Scientist: How does an antibody grip a surface that mixes acidic and basic side chains with small nonpolar patches, spread over helices, strands and loops? That is the problem posed by this site on a Mesorhizobium protein containing a restriction system Mrr-like N-terminal domain.

The target is: MRTLEYDLIMPALKILADSEHPETGMTTAELAKKLREQIKPTAEDREPLQGRKDDRLSQVIRNLVSHRTLERRGLATYYKNPLTGRGHYRLTAMGNRTLSEARNDR

The starting antibody Fv is: VH: QVQLVQSGAEVKKPGASVKVSCKAFGYTFVEFFIHWVRQAPGQGLEWVGWINTAVGRTKYAQKFQGRVTMTRDTSISTAYMELSRLRSDDTAVYYCARILSDSNTVAFGVWGQGTMVTVSS VL: DIQMTQSPSSVSASVGDRVTIACRASQDISNLLNWYQQRPGKAPQLLIYAADYLHSGVPSRFSGSGSGTDFTLTINSLQPEDFATYYCQQSKPDPPTFGGGTKLEIK

This is the structural model for those sequences.
């Protein structure tokens, strides 16, 4: 069994909420790095990309960012720093509530 | 229109507590943090902390840790700041503030009118 | 925490003058610097955010510049309503920190 893109949503919300700067969020690169650090890859996650430097998990993480999945689901807003050109994510109220409900068992 | 309206002035003795309210109008309360900033007479601005109004998580400036408690009541769109064990150097105007709606930076575009808290023997 | 240093602490000027106020951050804050005006007895009001973006309703005689650690607020052709105290504030890390203020007084 392999990690799917939607399996990354709750871990991503947790990383954003627990960041040092939760009101302004973090860069998409920082989010991707923390997701790789947090998710333990399965055997399938390490497969078919062995001919490359990275694996299937890295691809799924890239897809979460490139598809703007958090923004499309209303869980985070995307903004771009005009000086650096880097994209950032910040949680919406829906994103905060979704995480809070999962953590508290409701 | 978007505004923050605070409770009235307070006079307290050293050792007491004060609770200041901040009611939000004209926007969706749970979508923005509420920050608290104070200003002693003739002095500059000092950040006290924020509350995430959606879930109630808080962060406080180090010097207030252990003496300040921020809460909110989402049913009436109101945030609260309580400061305990008051001393004379807590005499200040306390403001609530919110960031700009169209910015992803901490730029305080909306301010309450301020609440004067006087601590005197 | 990032220290914000404003200079001068006060300045005297006449209506019609051009005034420049400086703000220095203790480390690189990119363009994440805001300016506020505070008139006596009033709450602060946002003038400029992200170093050089004028907030809605702010007159064009106000401008901001800078990035990194050194920032400037400029007021061209001072008006009577501009005599106030001005604060810079960095927004890169949490907690936000403010400069000590610059009081602009009528000469």
């Amino acid at each position: 069994m392999r990690t799917l893109e939607y399996d990354l949503i709750m871990p991503a919300l947790k990383i954003l909420a627990d960041s040092e700067h939760p009101e302004t969020g973090m860069t998409t690169a920082e989010l991707a790095k923390k997701l790789r650090e947090q998710i333990k890859p399965t055997a399938e996650d390490r497969e078919p990309l062995q001919g490359r430097k990275d694996d299937r998990l890295s691809q799924v993480i890239r897809n979460l960012v490139s598809h703007r999945t958090l923004e499309r689901r209303g869980l985070a807003t995307y903004y771009k720093n005009p000086l650096t050109g880097r994209g950032h994510y910040r949680l919406t109220a829906m994103g905060n509530r979704t995480l809070s409900e999962a953590r508290n068992d409701r | 229109q978007v505004q923050l309206v605070q409770s009235g002035a307070e006079v307290k003795k050293p050792g007491a507590s004060v609770k200041v309210s901040c009611k939000a109008f004209g926007y969706t309360f749970v979508e923005f943090f509420i920050h608290w900033v104070r200003q002693a007479p003739g002095q500059g601005l000092e950040w006290v902390g924020w509350i995430n109004t959606a879930v109630g998580r808080t962060k406080y400036a180090q010097k207030f840790q252990g003496r300040v408690t921020m809460t909110r009541d989402t049913s009436i769109s109101t945030a609260y700041m309580e400061l305990s064990r008051l001393r004379s150097d807590d005499t200040a105007v306390y403001y609530c503030a919110r960031i700009l709606s169209d910015s992803n930076t901490v730029a305080f575009g909306v301010w309450g009118q301020g609440t004067m808290v006087t601590v005197s023997s | 925490d990032i220290q914000m240093t404003q200079s001068p602490s006060s300045v005297s000027a006449s209506v019609g003058d051009r005034v420049t106020i400086a703000c220095r951050a203790s480390q690189d804050i990119s363009n994440l610097l805001n300016w506020y005006q505070q008139r006596p007895g009033k709450a602060p009001q946002l003038l400029i955010y992200a170093a050089d973006y004028l907030h809605s309703g702010v007159p064009s005689r106000f401008s901001g510049s800078g990035s990194g650690t050194d920032f400037t607020l400029t007021i061209n052709s001072l008006q009577p309503e501009d005599f106030a105290t001005y604060y810079c504030q960095q927004s890169k890390p949490d907690p936000p920190t403010f400069g000590g203020g610059t009081k602009l007084e009528i000469k």

Colleague: Every structure and outcome here is computed, and none is measured. Numbering runs sequentially along each chain, not by an antibody scheme. Binder residues carry VH or VL, and the rest belong to the target. Each candidate is compared with the incumbent, the best design so far.

Scientist: Will VH F33K let the binder engage the target more strongly?

Colleague: No, far less strongly, by prediction. In CDR-H1, VH F33 rests against target P22 and E23, while the lysine variant cannot be placed reliably. Lysine could in principle pair with E23, but the broad ring seems to matter more.

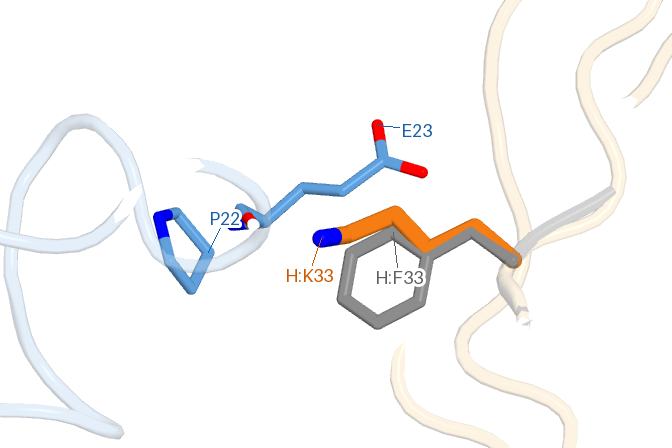
VH F33K overlaid on the earlier pose, with the old side chain gray, the new one orange, and target P22 and E23 blue. In every panel, a dashed line is a polar contact in that particular model; the description keeps to bonds found in a majority of the models.

Scientist: Judge VH A54E: does predicted binding drop?

Colleague: Yes, it drops steeply. VH A54 in CDR-H2 sits against A93 on a target helix, and with glutamate no dependable pose emerges. This close fit probably has no room for a longer, charged side chain.

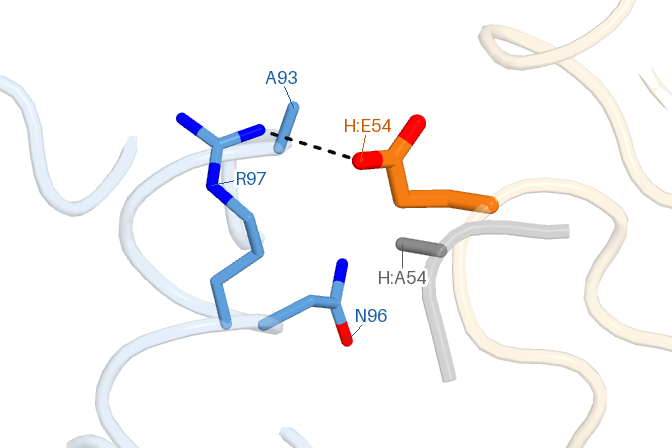
VH A54E beside target A93, N96 and R97.

Scientist: Would VL S30H be expected to raise or lower binding?

Colleague: Neither; it would likely leave binding about unchanged. The CDR-L1 serine only grazes target N81 and L83, and histidine makes no lasting contact, so little appears to be at stake. The starting design remains the incumbent.

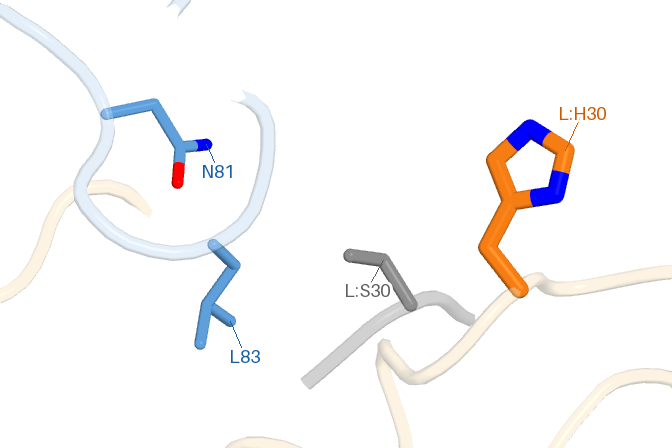
VL S30H near target N81 and L83.

Scientist: How does VH D102L with VH S103Q fare against the incumbent?

Colleague: It fares better in the predictions, and both CDR-H3 edits are carried forward. The aspartate has no stable partner, whereas leucine lies against target R90 and makes a backbone hydrogen bond to Y79. The serine just brushes R90, whereas glutamine rests on Y79.

The pose also shifts. VH E31 gains a salt bridge and a backbone hydrogen bond with R90, VH F33 gains a backbone hydrogen bond to E23, and VH N104 leaves Y79. The longer side chains plausibly cover the target's strands better, but neither edit can be credited alone.

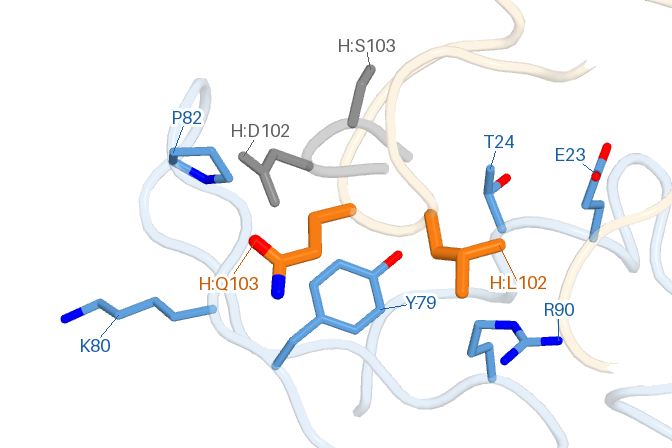
VH D102L and VH S103Q near target E23, Y79 and R90, with the old binder overlaid on the new pose.

Scientist: True or false: VH R57N with VL P96L would outperform the incumbent.

Colleague: False, it is predicted to underperform. VH R57 in CDR-H2 forms a salt bridge with target D18, albeit near the like-charged R103, and asparagine holds on to nothing. In CDR-L3, leucine skims H21 where proline has no regular contact.

Elsewhere, VL Y53 gains a hydrogen bond to the L83 backbone, but VH V30 leaves A93, VH V55 leaves R97, and VH E31 loses its salt bridge to R90. Lost charge pairing is a reasonable explanation, though the two edits are not separated.

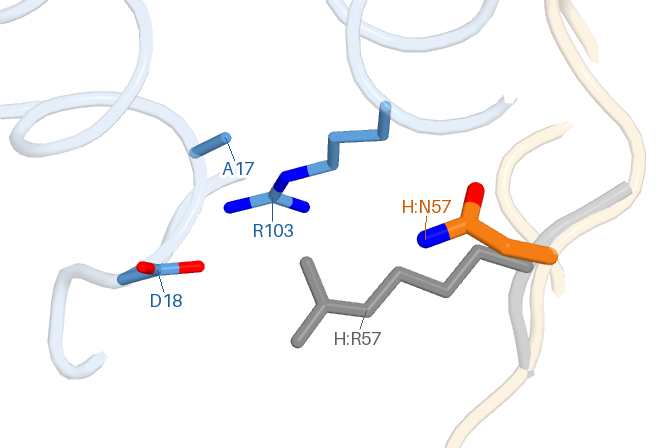
VH R57N with target A17, D18 and R103.

Scientist: Will VL P93L let the binder engage the target more strongly?

Colleague: Yes, more strongly as modelled, so it joins the incumbent. The CDR-L3 proline hardly reaches target E20 and H21, while leucine settles against E20. VL A50 also picks up L83, and VL D94 gains a backbone hydrogen bond to E20, although their negative charges now lie close. Leucine's reach may help, as may freeing the backbone from proline's ring.

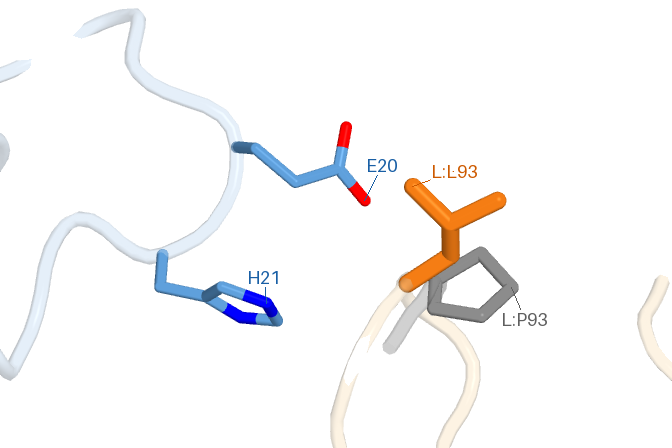
VL P93L beside target E20 and H21.

Scientist: Judge VL D94I: does binding to the target drop?

Colleague: No, predicted binding climbs, and this edit is kept too. Isoleucine preserves the backbone hydrogen bond to target E20, removes the like charge, and nestles against E20 and H21. Relief of repulsion and added packing together seem to outweigh the loss of the contact between VL A50 and L83.

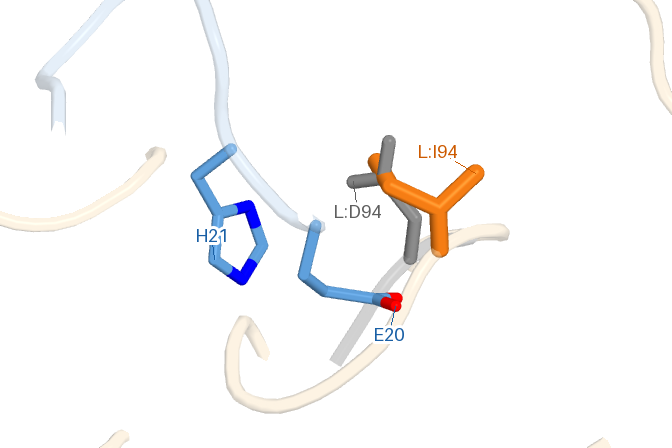
VL D94I beside target E20 and H21.

Scientist: Would VH N52Y with VH L102Q be expected to raise or lower binding?

Colleague: Lower it, most likely, and by a lot. In CDR-H2, tyrosine hydrogen-bonds to target N96 as asparagine does, and also leans on it. Glutamine stays against R90 but trades leucine's backbone hydrogen bond to Y79 for a hydrogen bond to R90.

Meanwhile, VH V55 loses R97 and S100, and VH R57 loses its salt bridge to D18. The bulky tyrosine may push its loop off the helices, but either edit could be responsible.

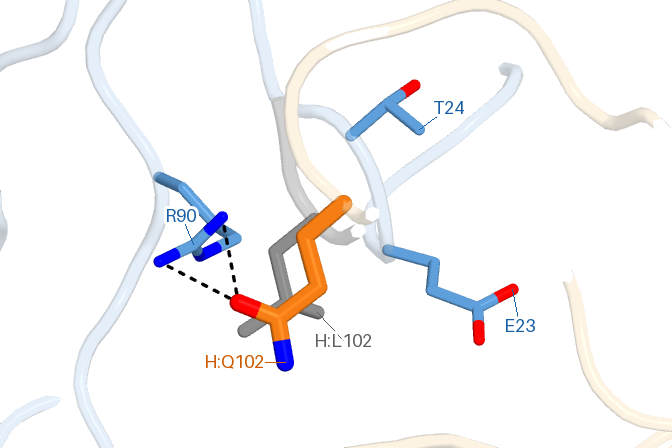
VH L102Q with target E23, T24 and R90.

Scientist: How does VH I99Y fare?

Colleague: About equally, by prediction, so the incumbent stands. The CDR-H3 isoleucine contacts target E23, and tyrosine extends to T24 as well. VH L102 gains E23 and VH N104 gains P82, but VL S91 loses a backbone hydrogen bond to H21. The gains and the loss may cancel.

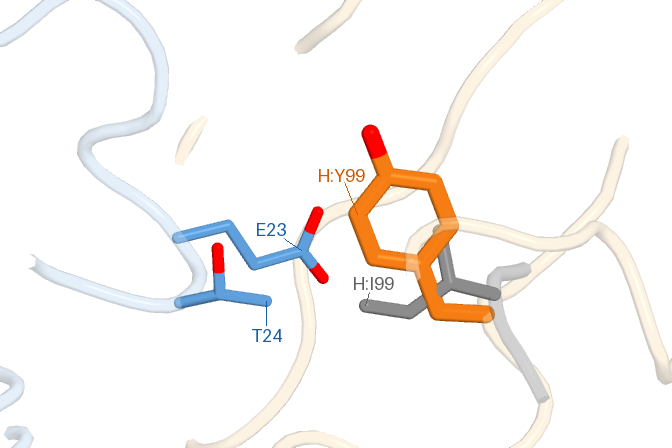
VH I99Y beside target E23 and T24.

Scientist: True or false: VH V55T with VH I99K would outperform the incumbent.

Colleague: False, it is expected to fall far short. In the incumbent, VH V55 in CDR-H2 lies across target N96, R97 and S100, and VH I99 meets E23. This candidate has no trustworthy pose, so there are no new contacts to read. Both edits make a nonpolar contact residue more polar, which may be the cost, but their shares are unknown.

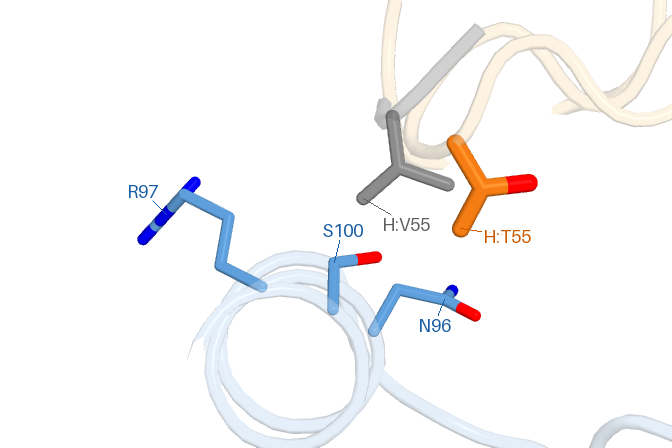
VH V55T with target N96, R97 and S100.

Scientist: Will VH V55Q alone let the binder engage the target more strongly?

Colleague: No, much less strongly in the computed ranking. Glutamine keeps touching target N96 and adds a hydrogen bond to it, but gives up R97 and S100, while VH N104 loses L83. This stretch of helix apparently suits a compact nonpolar side chain, even though its own residues are polar.

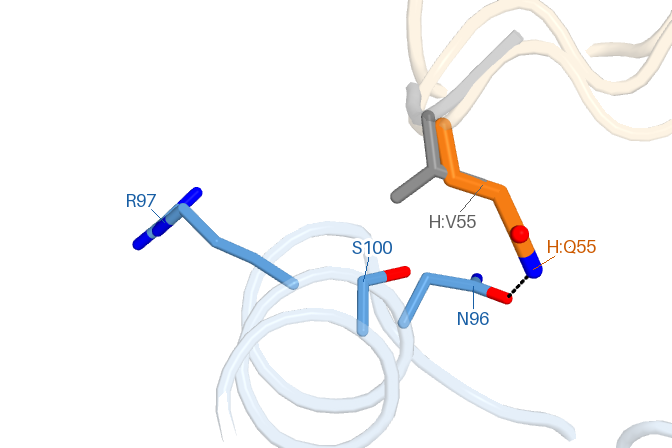
VH V55Q with target N96, R97 and S100.

Scientist: Judge VL Y53N: does predicted binding drop?

Colleague: No, it holds about steady, and the incumbent is unchanged. The CDR-L2 tyrosine rests on target L83, which asparagine scarcely reaches. That contact seems to contribute little.

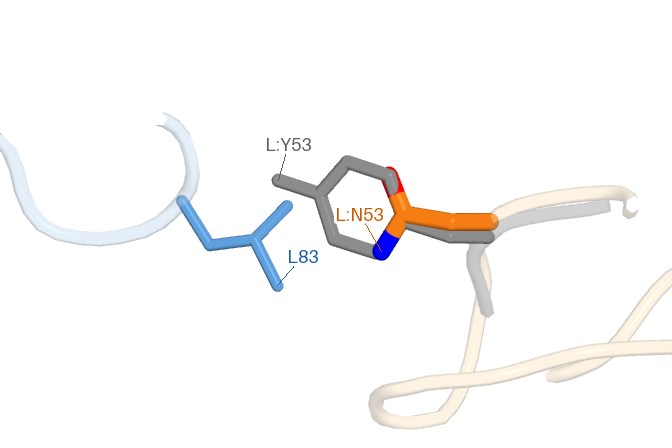
VL Y53N beside target L83.

Scientist: Would VH Q103D be expected to raise or lower binding?

Colleague: Neither, most likely, so glutamine stays. Both side chains lie against target Y79, and aspartate adds a salt bridge to R90. The contacts don't explain why that brings no gain, though stripping water from charges can cost as much as pairing them returns.

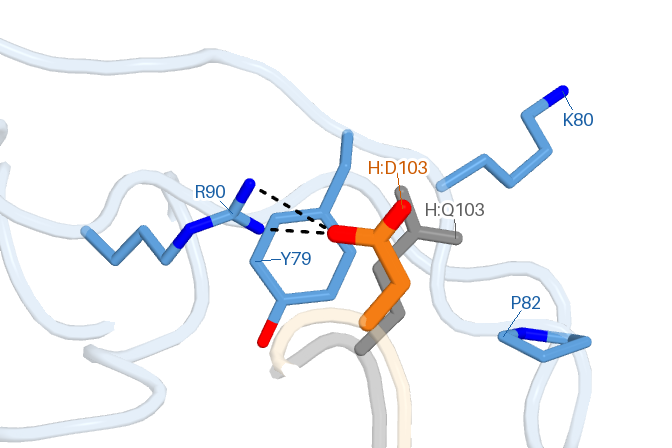
VH Q103D with target Y79, K80, P82 and R90.

Scientist: How does VH F33I fare compared with the incumbent?

Colleague: It is predicted to fare far worse. Phenylalanine covers target P22 and E23 and makes a backbone hydrogen bond to E23, whereas the isoleucine candidate finds no convincing pose. Since lysine also does badly here, the position probably needs the flat aromatic shape, and being nonpolar is not enough.

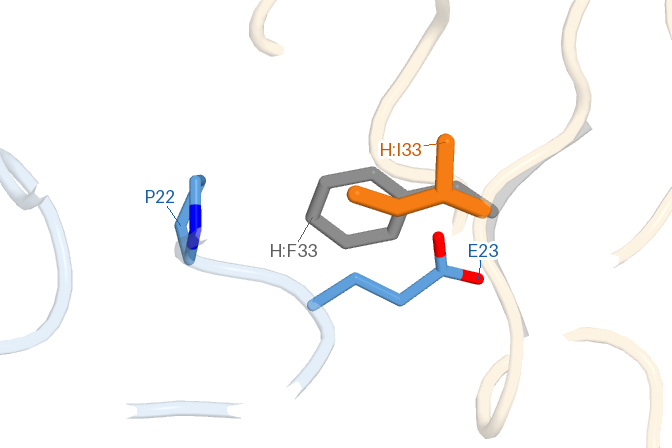
VH F33I overlaid on the earlier pose, beside target P22 and E23.

Scientist: True or false: VH F32Y with VH L102P would outperform the incumbent.

Colleague: False, it underperforms in the predictions. Either ring at VH position 32 in CDR-H1 only brushes target E23. Proline still meets R90, and VH E31 gains a backbone hydrogen bond there, but leucine's backbone hydrogen bond to Y79 disappears. Proline's constrained backbone, which lacks an amide hydrogen, could explain that, although this candidate does not isolate it.

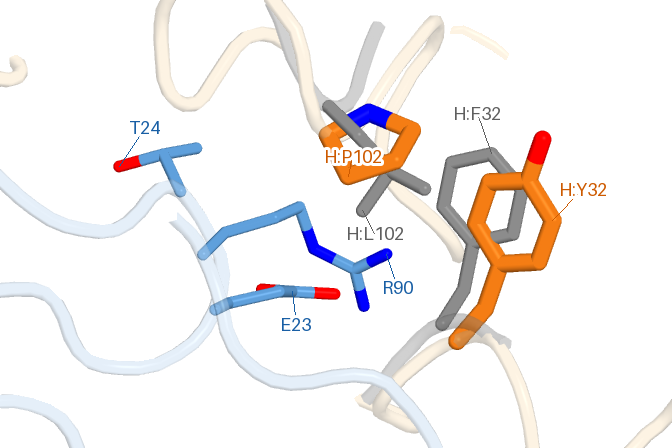
VH L102P and VH F32Y with target E23, T24 and R90.

Scientist: Which design ranks highest overall?

Colleague: The one carrying VH D102L, VH S103Q, VL P93L and VL D94I. It is predicted to bind far better than the start, with a confidently modelled interface.

Its sequence is: VH: QVQLVQSGAEVKKPGASVKVSCKAFGYTFVEFFIHWVRQAPGQGLEWVGWINTAVGRTKYAQKFQGRVTMTRDTSISTAYMELSRLRSDDTAVYYCARILSLQNTVAFGVWGQGTMVTVSS VL: DIQMTQSPSSVSASVGDRVTIACRASQDISNLLNWYQQRPGKAPQLLIYAADYLHSGVPSRFSGSGSGTDFTLTINSLQPEDFATYYCQQSKLIPPTFGGGTKLEIK

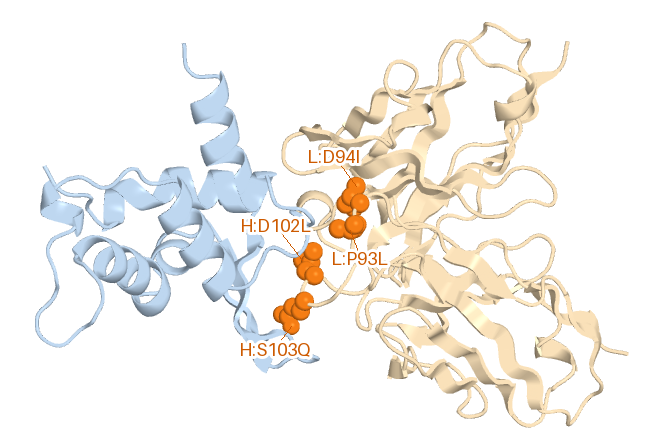
The whole final complex, with the target pale blue, the binder pale orange, and side chains that differ from the start as orange spheres.

Scientist: So what does this target want from a binder?

Colleague: The predictions favor an aromatic ring at VH 33 against target P22 and E23, a small residue at VH 54 against A93, and a compact nonpolar one at VH 55 across N96, R97 and S100. At VL 93 and VL 94, they favor aliphatic side chains against the loop bearing E20 and H21. Less certainly, because the evidence comes from paired edits, they favor asparagine at VH 52 for N96, arginine at VH 57 for D18, and leucine at VH 102 on R90, with its backbone bonded to Y79.

There is some latitude at VL 30 and VL 53, while VH 99 accepts isoleucine or tyrosine and VH 103 accepts glutamine or aspartate. The predictions argue against removing the VH 33 ring, putting long polar side chains at VH 54 or VH 55, or leaving an acid beside E20. An extra hydrogen bond or salt bridge does not by itself promise a better design.